This target is a DUF5678 domain-containing protein from a Cloimonadota bacterium, and the sequence studied may be only one domain of it. DUF marks a domain of unknown function.

Target sequence: MEPSCEKFLRSIEDTKWVIQNLDSIKKKFKGKFIAVLNRKVIAHHKNIESLMSEVESKFPDDVEFITTEFIGLKEIKVIL

Where does a binder take hold? The site joins helices to a strand edge. Phe8, Ile12 and Ile19 offer a greasy helical face, with Thr15 and Lys16 among them. Glu64 and Phe65 lie near the end of another helix, the loop residue Ile66 follows, and Thr67, Thr68 and Glu69 continue as a strand beside Phe33. So the site is part oily, part acidic.

The binder is a nanobody, numbered sequentially along its chain rather than by an antibody scheme.

Starting binder sequence: EVQLVESGGGLVQAGGSLRLSCVASGITFNSEKLAWYRQPPGNERDWVATILGPYTGYADSVKGRFTVSRDNAKNTLYLQMNSLEPEDTATYYCWDNRYAIWGQGTLVTVSS

In silico complex, binder last:
């Protein structure tokens, strides 16, 4: 398996982890952007530019494989 | 500034097909990690599909029925949904990982 394929699959698992743990993540990081790697929040900031600057500094070659999420203060409402 | 706009939702009978589109403005969808999520009525968001370069990934519940693709010339992300089932009823959201931003969503209703 190519290294990029492995990194992609890891990023998918990190996405699933965020969904599975959203209640606890909301309690700690509401109103923030988070970056997730290997089922851990590795950075968090109130603005995306600061978050991405930190992620690029730590993982300059792999930024696109690192899962990001904005942790909103309110749930998305269903629109019919 | 930066916006994602989903479209293509609607009412369809079970077994039918729809193609969703997500157009970006203020950014270019070049090699970015892009995804589709959905939120069924009264439930939490679920991951549907992700595309990054040559790689695609799908939730087990849609694998083989849904195809994610993109057209960089049109700055557009697509979700082709075939063999739709009532449990696919949800608001579908486009996601850009670089900006951690959602669109406003497009509603898909699948009737039996």
């Amino acid at each position: 398996m190519e290294p990029s394929c492995e990194k992609f699959l890891r990023s998918i698992e990190d996405t699933k982890w965020v969904i599975q743990n959203l209640d606890s993540i909301k309690k700690k990081f509401k109103g923030k952007f988070i970056a997730v790697l290997n089922r851990k929040v590795i950075a968090h900031h109130k603005n995306i530019e600061s978050l991405m600057s930190e992620v690029e500094s730590k993982f300059p070659d792999d930024v696109e494989f690192i899962t990001t999420e904005f942790i909103g203060l309110k749930e998305i409402k269903v629109i019919l | 500034e930066v916006q994602l706009v989903e479209s293509g939702g609607g009412l369809v009978q079970a077994g039918g097909s729809l193609r969703l589109s997500c157009v970006a403005s203020g950014i270019t969808f070049n090699s970015e990690k892009l995804a589709w999520y959905r939120q069924p009525p009264g439930n939490e968001r679920d991951w549907v599909a992700t595309i990054l370069g040559p790689y695609t990934g799908y939730a087990d519940s849609v694998k083989g029925r849904f195809t994610v693709s993109r057209d960089n010339a049109k700055n557009t992300l697509y979700l082709q949904m075939n063999s739709l089932e009532p449990e696919d009823t949800a608001t579908y959201y486009c996601w850009d990982n670089r900006y951690a931003i959602w669109g406003q969503g497009t509603l898909v209703t699948v009737s039996s």

In the starting pose, the binder's Thr50, Leu52 and Tyr55, all in CDR2, pack on the target's Phe8. In CDR1, Lys33 hydrogen-bonds to Thr67. In CDR3, Trp95 packs on Glu69, Asn97 hydrogen-bonds around Ile66 and Thr68, and Ala100 packs on Phe33 and Glu69. Framework residue Arg45 forms a salt bridge with Glu69.

Every structure here, and every effect on binding, is computed by a structure prediction model scoring the interface; nothing is measured. Whether any of these designs binds in reality is unknown. Each variant below is compared with the parent, the best design so far.

## Variant 1: positions 50 and 100

Could T50Q in CDR2 with A100T in CDR3 cost the binder some of its grip on the target?

Result: Yes, the predicted grip loosens by a wide margin, and the parent stays. Thr50 packs on the target's Phe8 and Ile12, while Ala100 packs on Phe33 and Glu69. The model finds no reliable placement for the variant, so its new contacts are unknown. Both replacements are larger than the originals, and crowding is a plausible reason, though the pair can't be separated.

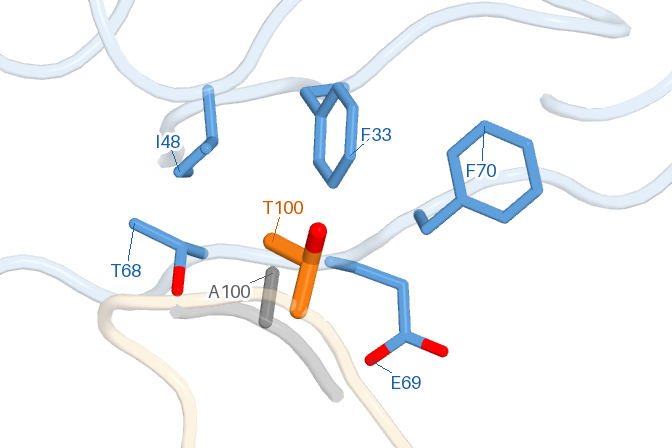
A100T laid onto the earlier design's pose, with the old side chain in gray, the new one in orange, and target residues including Phe33, Thr68 and Glu69 in blue. In every panel, a dashed line is a polar contact in that particular model; the text counts only contacts that most of the models share.

## Variant 2: positions 50, 55 and 57

Will T50R, Y55L and G57L, all in CDR2, let the binder engage the target more strongly?

Result: No, far less strongly by prediction, and the parent is kept. Thr50 packs on Phe8 and Ile12. Tyr55 packs on Ser4, Cys5 and Phe8, and hydrogen-bonds to Glu2 and the backbone of Cys5. Gly57 only grazes Phe8. No trustworthy pose replaces these contacts. Arg50 would bring a charge to an oily patch, which may hurt, but three mutations share the result.

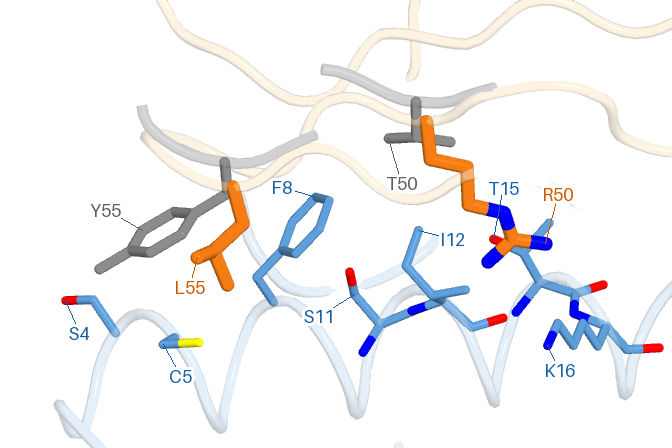
Y55L and T50R laid onto the earlier design's pose, near the target's Ser4, Cys5, Phe8 and Ile12.

## Variant 3: positions 55 and 95

Does Y55G in CDR2 with W95T in CDR3 leave binding unchanged?

Result: No, predicted binding goes down sharply, and the parent remains. Tyr55 covers Ser4, Cys5 and Phe8, and Trp95 packs on Glu69. The variant has no dependable pose to compare. Glycine has no side chain to pack and threonine a far smaller one than tryptophan, so lost contact surface is a likely cause, shared in unknown proportion.

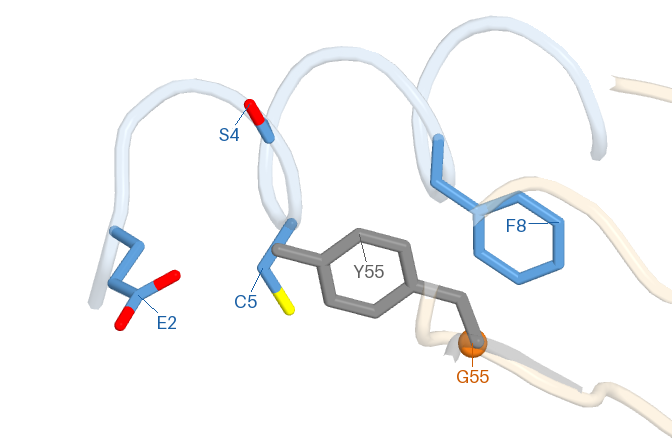
Y55G laid onto the earlier design's pose, beside the target's Glu2, Ser4, Cys5 and Phe8.

## Variant 4: positions 50, 56 and 95

Up, down, or flat: binding after T50L and T56M in CDR2 and W95R in CDR3?

Result: Down, by a plain margin in the prediction, so the parent holds. Yet the pose is readable. Leu50 still packs on Phe8 and Ile12, and Met56 touches Phe8 as lightly as Thr56 did. Arg95 gains a salt bridge with Glu69 and a hydrogen bond to the backbone of Thr68, and Lys33 gains one to the backbone of Ile66. Against that, Leu52 stops packing on Glu64. The contacts don't clearly explain the drop. The lesson is that a new salt bridge doesn't guarantee a better score.

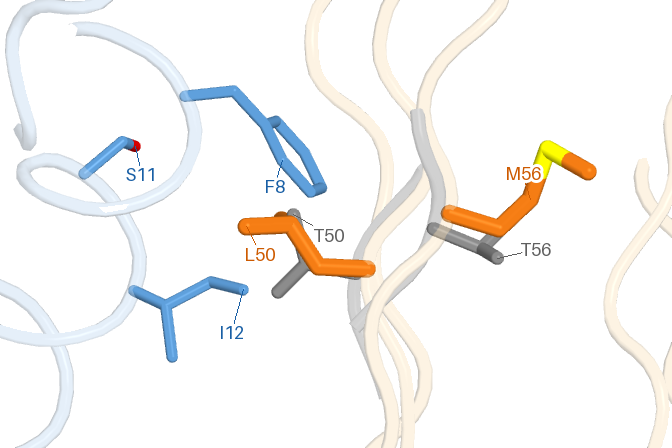
T50L and T56M beside the target's Phe8, Ser11 and Ile12.

## Variant 5: positions 33 and 55

Could K33F in CDR1 with Y55F in CDR2 cost the binder some of its grip?

Result: Yes, the modelled grip loosens greatly, and the parent is unchanged. Lys33 hydrogen-bonds to Thr67, and Tyr55 to Glu2 and the backbone of Cys5. Phenylalanine can make neither kind of side-chain bond, and at position 33 it also removes a positive charge from near an acidic stretch. That may matter, but the variant has no confident placement and its mutations come as a pair.

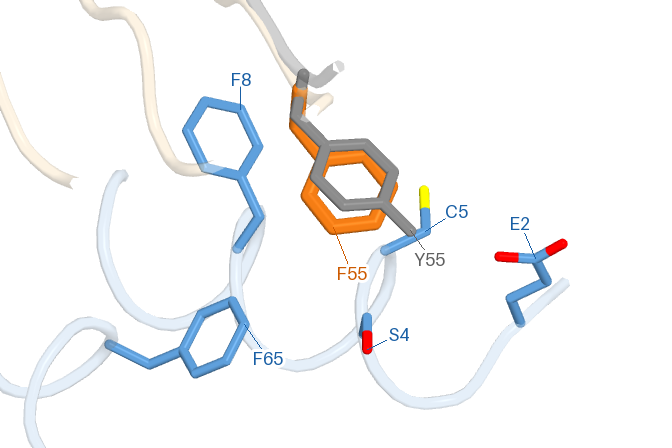
Y55F laid onto the earlier design's pose, near the target's Glu2, Ser4, Cys5 and Phe8.

## Variant 6: positions 55 and 100

Will Y55D in CDR2 with A100V in CDR3 let the binder engage the target more strongly?

Result: No, much less strongly, the model predicts, and the parent carries on. Tyr55 sits against Phe8 and close to Glu2; Ala100 sits against Phe33 and Glu69. The variant's own contacts can't be read reliably. Aspartate puts a negative charge beside an oily ring and an acid, a poor match on general chemistry, though A100V may share the blame.

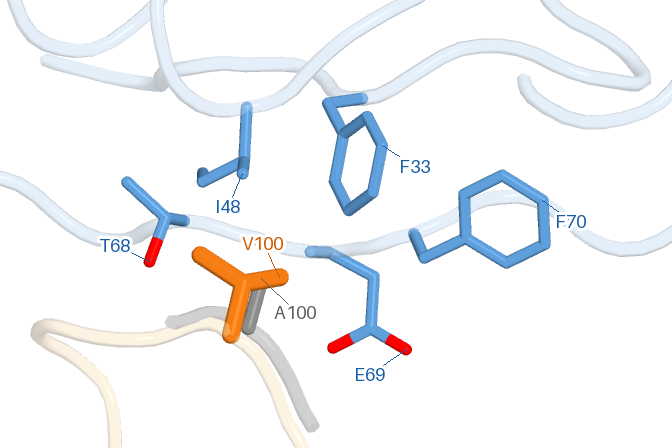
A100V near the target's Phe33, Ile48, Thr68 and Glu69.

## Variant 7: positions 33 and 100

Does K33Q in CDR1 with A100L in CDR3 leave binding unchanged?

Result: No, expected binding goes down by a large step, and the parent is retained. Lys33's hydrogen bond to Thr67 and Ala100's packing on Phe33 and Glu69 have no reliable counterparts in the variant. Glutamine gives up the positive charge and leucine is much bulkier than alanine. Either change could contribute, and nothing here separates them.

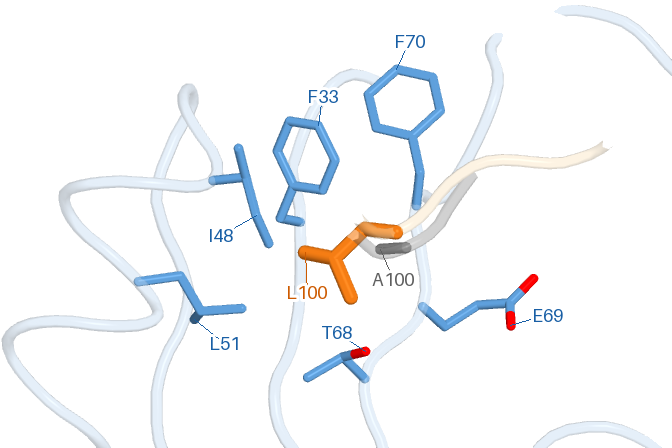
A100L laid onto the earlier design's pose, near the target's Phe33, Leu51, Thr68 and Glu69.

## Variant 8: positions 33 and 53

Up, down, or flat: binding after K33R in CDR1 and G53D in CDR2?

Result: Up, clearly, in the prediction, and this variant becomes the parent. Arg33 keeps the hydrogen bond to Thr67 and adds one to the backbone of Glu64, while its own backbone also bonds to Glu64. Elsewhere, the binder's Arg98 gains a salt bridge with Glu64, and Glu44 no longer sits near the like-charged Asp23 of the target. Trp95's packing on Glu69 is lost. Position 53 makes no steady contact before or after, so the richer contacts around Arg33 are the likelier reason, without proof that G53D is idle.

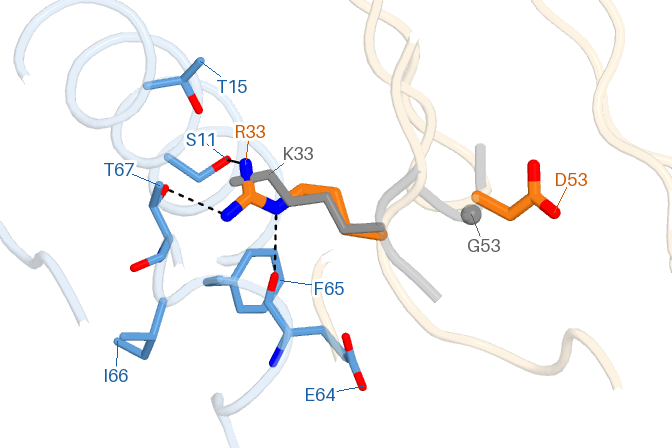
K33R and G53D near the target's Glu64, Phe65, Ile66 and Thr67.

## Variant 9: positions 32, 55 and 57

Could E32D in CDR1 with Y55L and G57A in CDR2 cost the binder some of its grip?

Result: No, the predicted grip tightens plainly, and the parent now carries all three. Tyr55 packs on Ser4, Cys5 and Phe8 and bonds to the backbone of Cys5; Leu55 keeps only Phe8. Ala57 now packs on Phe8 too, where Gly57 merely brushed it and Ile12. Arg33 gains packing on Glu64, and Arg98 a salt bridge with Glu56. Asp32 comes near the like-charged Glu64, which looks unfavorable. More oily contact with Phe8 may help, but the gain belongs to the trio. Y55L also appears in the failed variant 2, so its company matters.

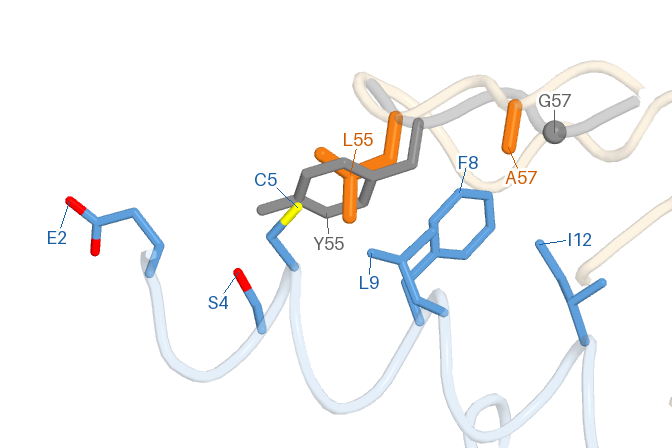
Y55L and G57A near the target's Ser4, Cys5, Phe8 and Ile12.

## Variant 10: positions 33 and 55

Will R33G in CDR1 with L55F in CDR2 let the binder engage the target more strongly?

Result: No, far less strongly in the model, and the parent stands. Phe55 actually packs on more than Leu55 did: Ser4 and Cys5 as well as Phe8. But Gly33 has no steady contact, where Arg33 packs on Phe8, Ser11 and Glu64 and hydrogen-bonds to Ser11, Thr67 and Glu64. Ala100 also shifts from Thr68 and Glu69 toward Ile48. Losing arginine's long, charged side chain probably outweighs the extra packing, though the two mutations are tested together.

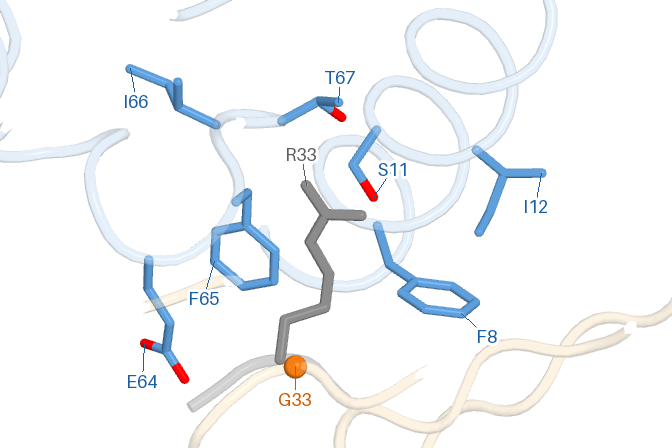
R33G near the target's Phe8, Ser11, Glu64 and Thr67.

## Variant 11: positions 33 and 50

Does R33W in CDR1 with T50W in CDR2 leave binding unchanged?

Result: No, predicted binding goes down heavily, and the parent is kept. Arg33's bonds to Ser11, Glu64 and Thr67, and Thr50's packing on Phe8 and Ile12, give way to a pose the model can't place with confidence. Tryptophan is large and uncharged: it drops the positive charge at 33 and adds much bulk at 50. Either may be at fault.

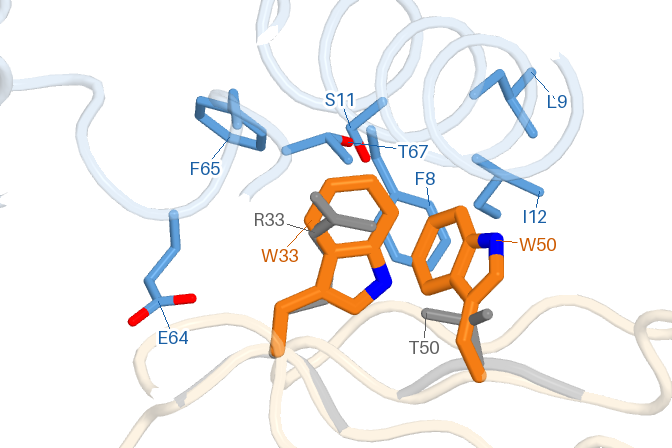
R33W and T50W laid onto the earlier design's pose, near the target's Phe8, Ser11, Ile12 and Glu64.

## Variant 12: positions 52, 56 and 95

Up, down, or flat: binding after L52N and T56V in CDR2 and W95Q in CDR3?

Result: Down, and by a lot, as computed; the parent remains. Leu52 packs on Phe8, Glu64 and Phe65, but Asn52 keeps only Phe8. Val56 grazes Phe8 just as Thr56 did. Trp95 lightly touches Thr15, Thr68 and Glu69, while Gln95 reaches only Thr68. Arg33 also loses both bonds involving Glu64's backbone or its own. A polar side chain in leucine's oily place is a reasonable suspect, not an isolated one.

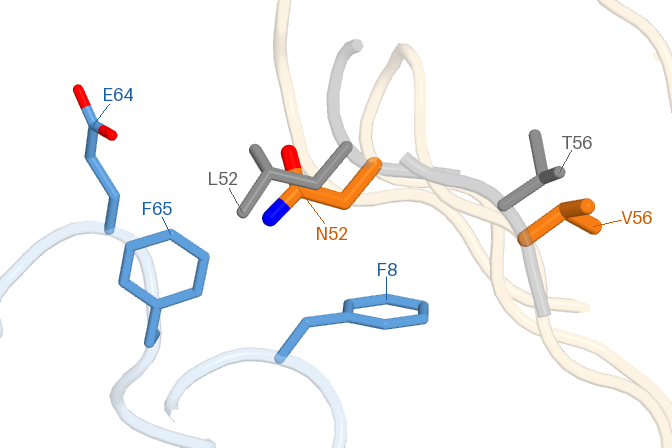
L52N and T56V near the target's Phe8, Glu64 and Phe65.

## Variant 13: positions 52, 99 and 100

Could L52F in CDR2 with Y99L and A100V in CDR3 cost the binder some of its grip?

Result: Yes, the expected grip loosens severely, and the parent is untouched. Leu52 packs on Phe8, Glu64 and Phe65; Ala100 on Phe33, Thr68 and Glu69; Tyr99 only skims Phe33 and Ile48. No dependable pose shows what follows. Phe52 and Val100 are both bulkier than what they replace, so poor fit is plausible, with no way to divide the loss.

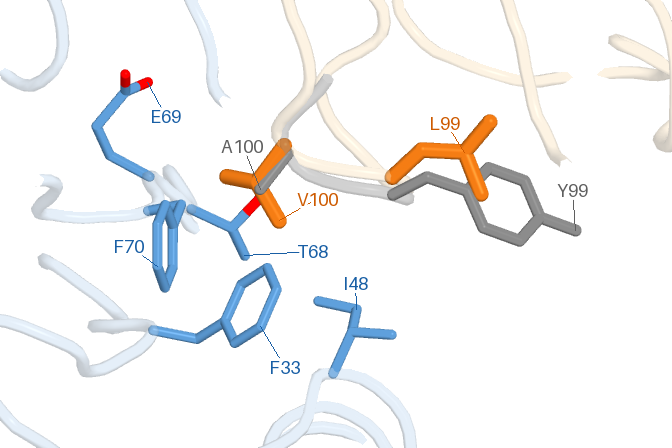
A100V and Y99L laid onto the earlier design's pose, near the target's Phe33, Ile48, Thr68 and Glu69.

## Variant 14: positions 51, 55 and 95

Will I51P and L55M in CDR2 with W95K in CDR3 let the binder engage the target more strongly?

Result: No, much less strongly by prediction, and the parent stays in place. Lys95 gains a salt bridge with Glu69 and a hydrogen bond to Thr68's backbone. But the whole pose shifts: Pro51 and Met55 have no steady contact, whereas Leu55 packed on Phe8, and Arg33 loses its bonds at Glu64. Trp47 moves onto Phe8 and Arg98 onto Met52 without making up the difference. The broader loss of contacts may explain the fall, but no single mutation can be named.

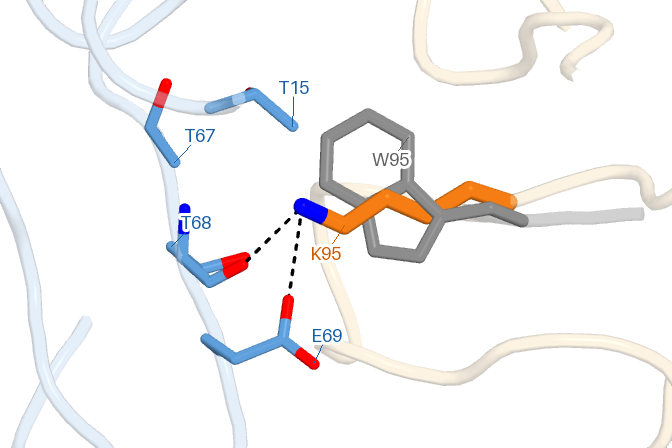
W95K near the target's Thr15, Thr67, Thr68 and Glu69.

## Variant 15: positions 33 and 101

Does R33S in CDR1 with I101T in CDR3 leave binding unchanged?

Result: No, modelled binding goes down, plainly rather than drastically, and the parent is retained. Ser33 only grazes Glu64, so Arg33's packing and hydrogen bonds vanish. Position 101 has no steady target contact in either design. Serine is short and uncharged, which makes R33S the likelier cause, though I101T could still act indirectly.

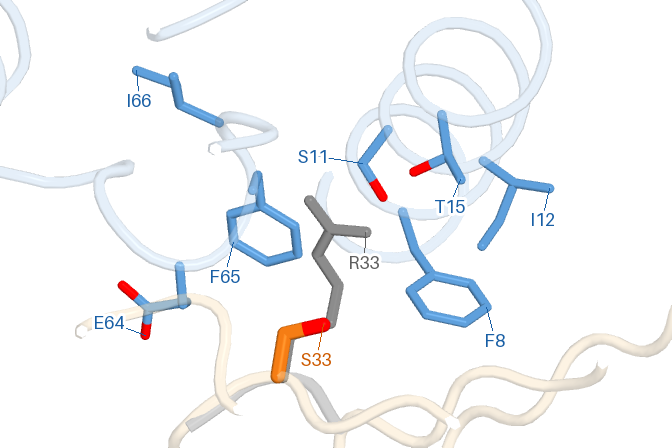
R33S near the target's Phe8, Ser11, Glu64 and Phe65.

## Variant 16: positions 29 and 34

Up, down, or flat: binding after F29S and L34R, both in CDR1?

Result: Up, by a plain margin in the prediction, and this variant becomes the parent. Neither position steadily touches the target, before or after. The one listed change is that Asp32 no longer sits close to the like-charged Glu64. That could help, but the same relief appears in several losing variants, so the contacts don't really explain the gain.

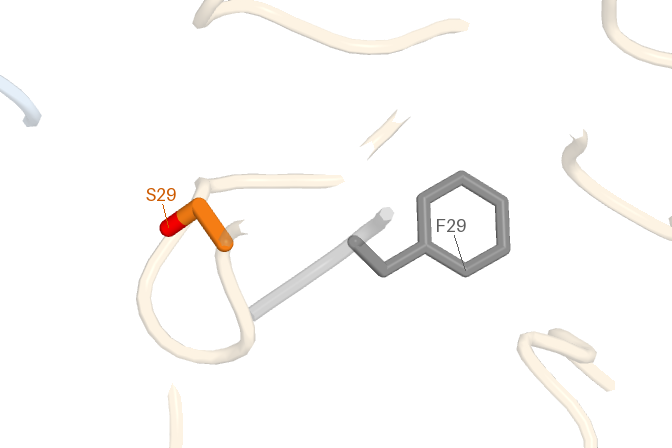
F29S, with the old binder laid onto the new pose and no target residue close enough to be drawn.

## Variant 17: positions 50 and 97

Could T50Y in CDR2 with N97F in CDR3 cost the binder some of its grip?

Result: Yes, the predicted grip loosens by a large amount, and the parent stays. Asn97's side chain hydrogen-bonds to Glu64, Thr68 and the backbones of Ile66 and Thr68, and its own backbone bonds to Thr68. Phenylalanine's side chain can't form such bonds, a likely cost. Tyr50 also adds bulk against Phe8 and Ile12, and without a confident pose the two effects stay entangled.

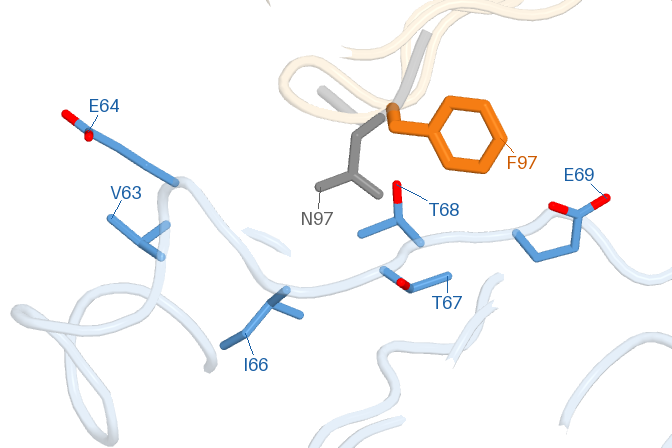
N97F near the target's Glu64, Ile66, Thr67, Thr68 and Glu69.

## The best design

The overall best is the parent left standing: the start plus K33R, G53D, E32D, Y55L, G57A, F29S and L34R. It is predicted to bind far more strongly than the start, with a confidently modelled interface.

Final binder sequence: EVQLVESGGGLVQAGGSLRLSCVASGITSNSDRRAWYRQPPGNERDWVATILDPLTAYADSVKGRFTVSRDNAKNTLYLQMNSLEPEDTATYYCWDNRYAIWGQGTLVTVSS

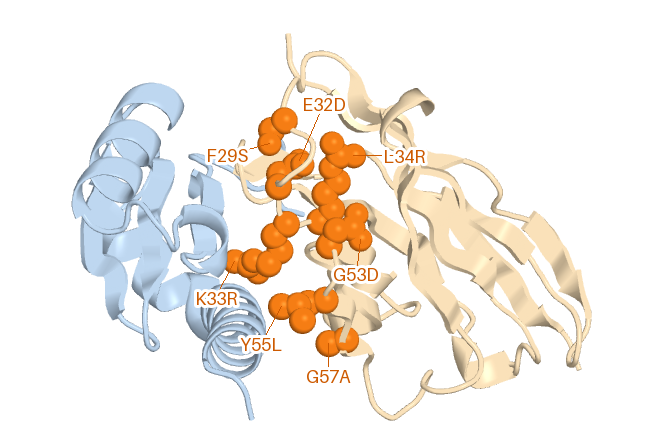
The whole final complex, with the target in pale blue, the binder in pale orange, and side chains that differ from the start as orange spheres.

## What this target wants from a binder

What do the predictions favor? At position 33, a long, positively charged side chain that reaches Glu64, Ser11 and Thr67. Arginine appears in the improved designs, while phenylalanine, glutamine, glycine, tryptophan and serine all appear in losing ones.

Against Phe8, they favor a modest, oily CDR2 surface: Thr50, Leu52, Leu55 and Ala57. Every larger replacement tried at 50 loses, as do asparagine and phenylalanine at 52. Position 55 is less settled, since leucine both wins and loses depending on its partners.

In CDR3, the predictions favor keeping Asn97 for its hydrogen bonds around Glu64, Ile66 and Thr68, small Ala100 beside Phe33, and Trp95 near Glu69. Swapping Trp95 for arginine or lysine gains a salt bridge yet never a better design.

What is best avoided? Bulk at 50 and 100, lost charge at 33, and polar or acidic side chains facing Phe8. Most of these mutations were tested in company, so they are leanings, not proven single effects. And positions 29 and 34 are a reminder that residues away from the interface may matter too, for reasons the contacts don't show.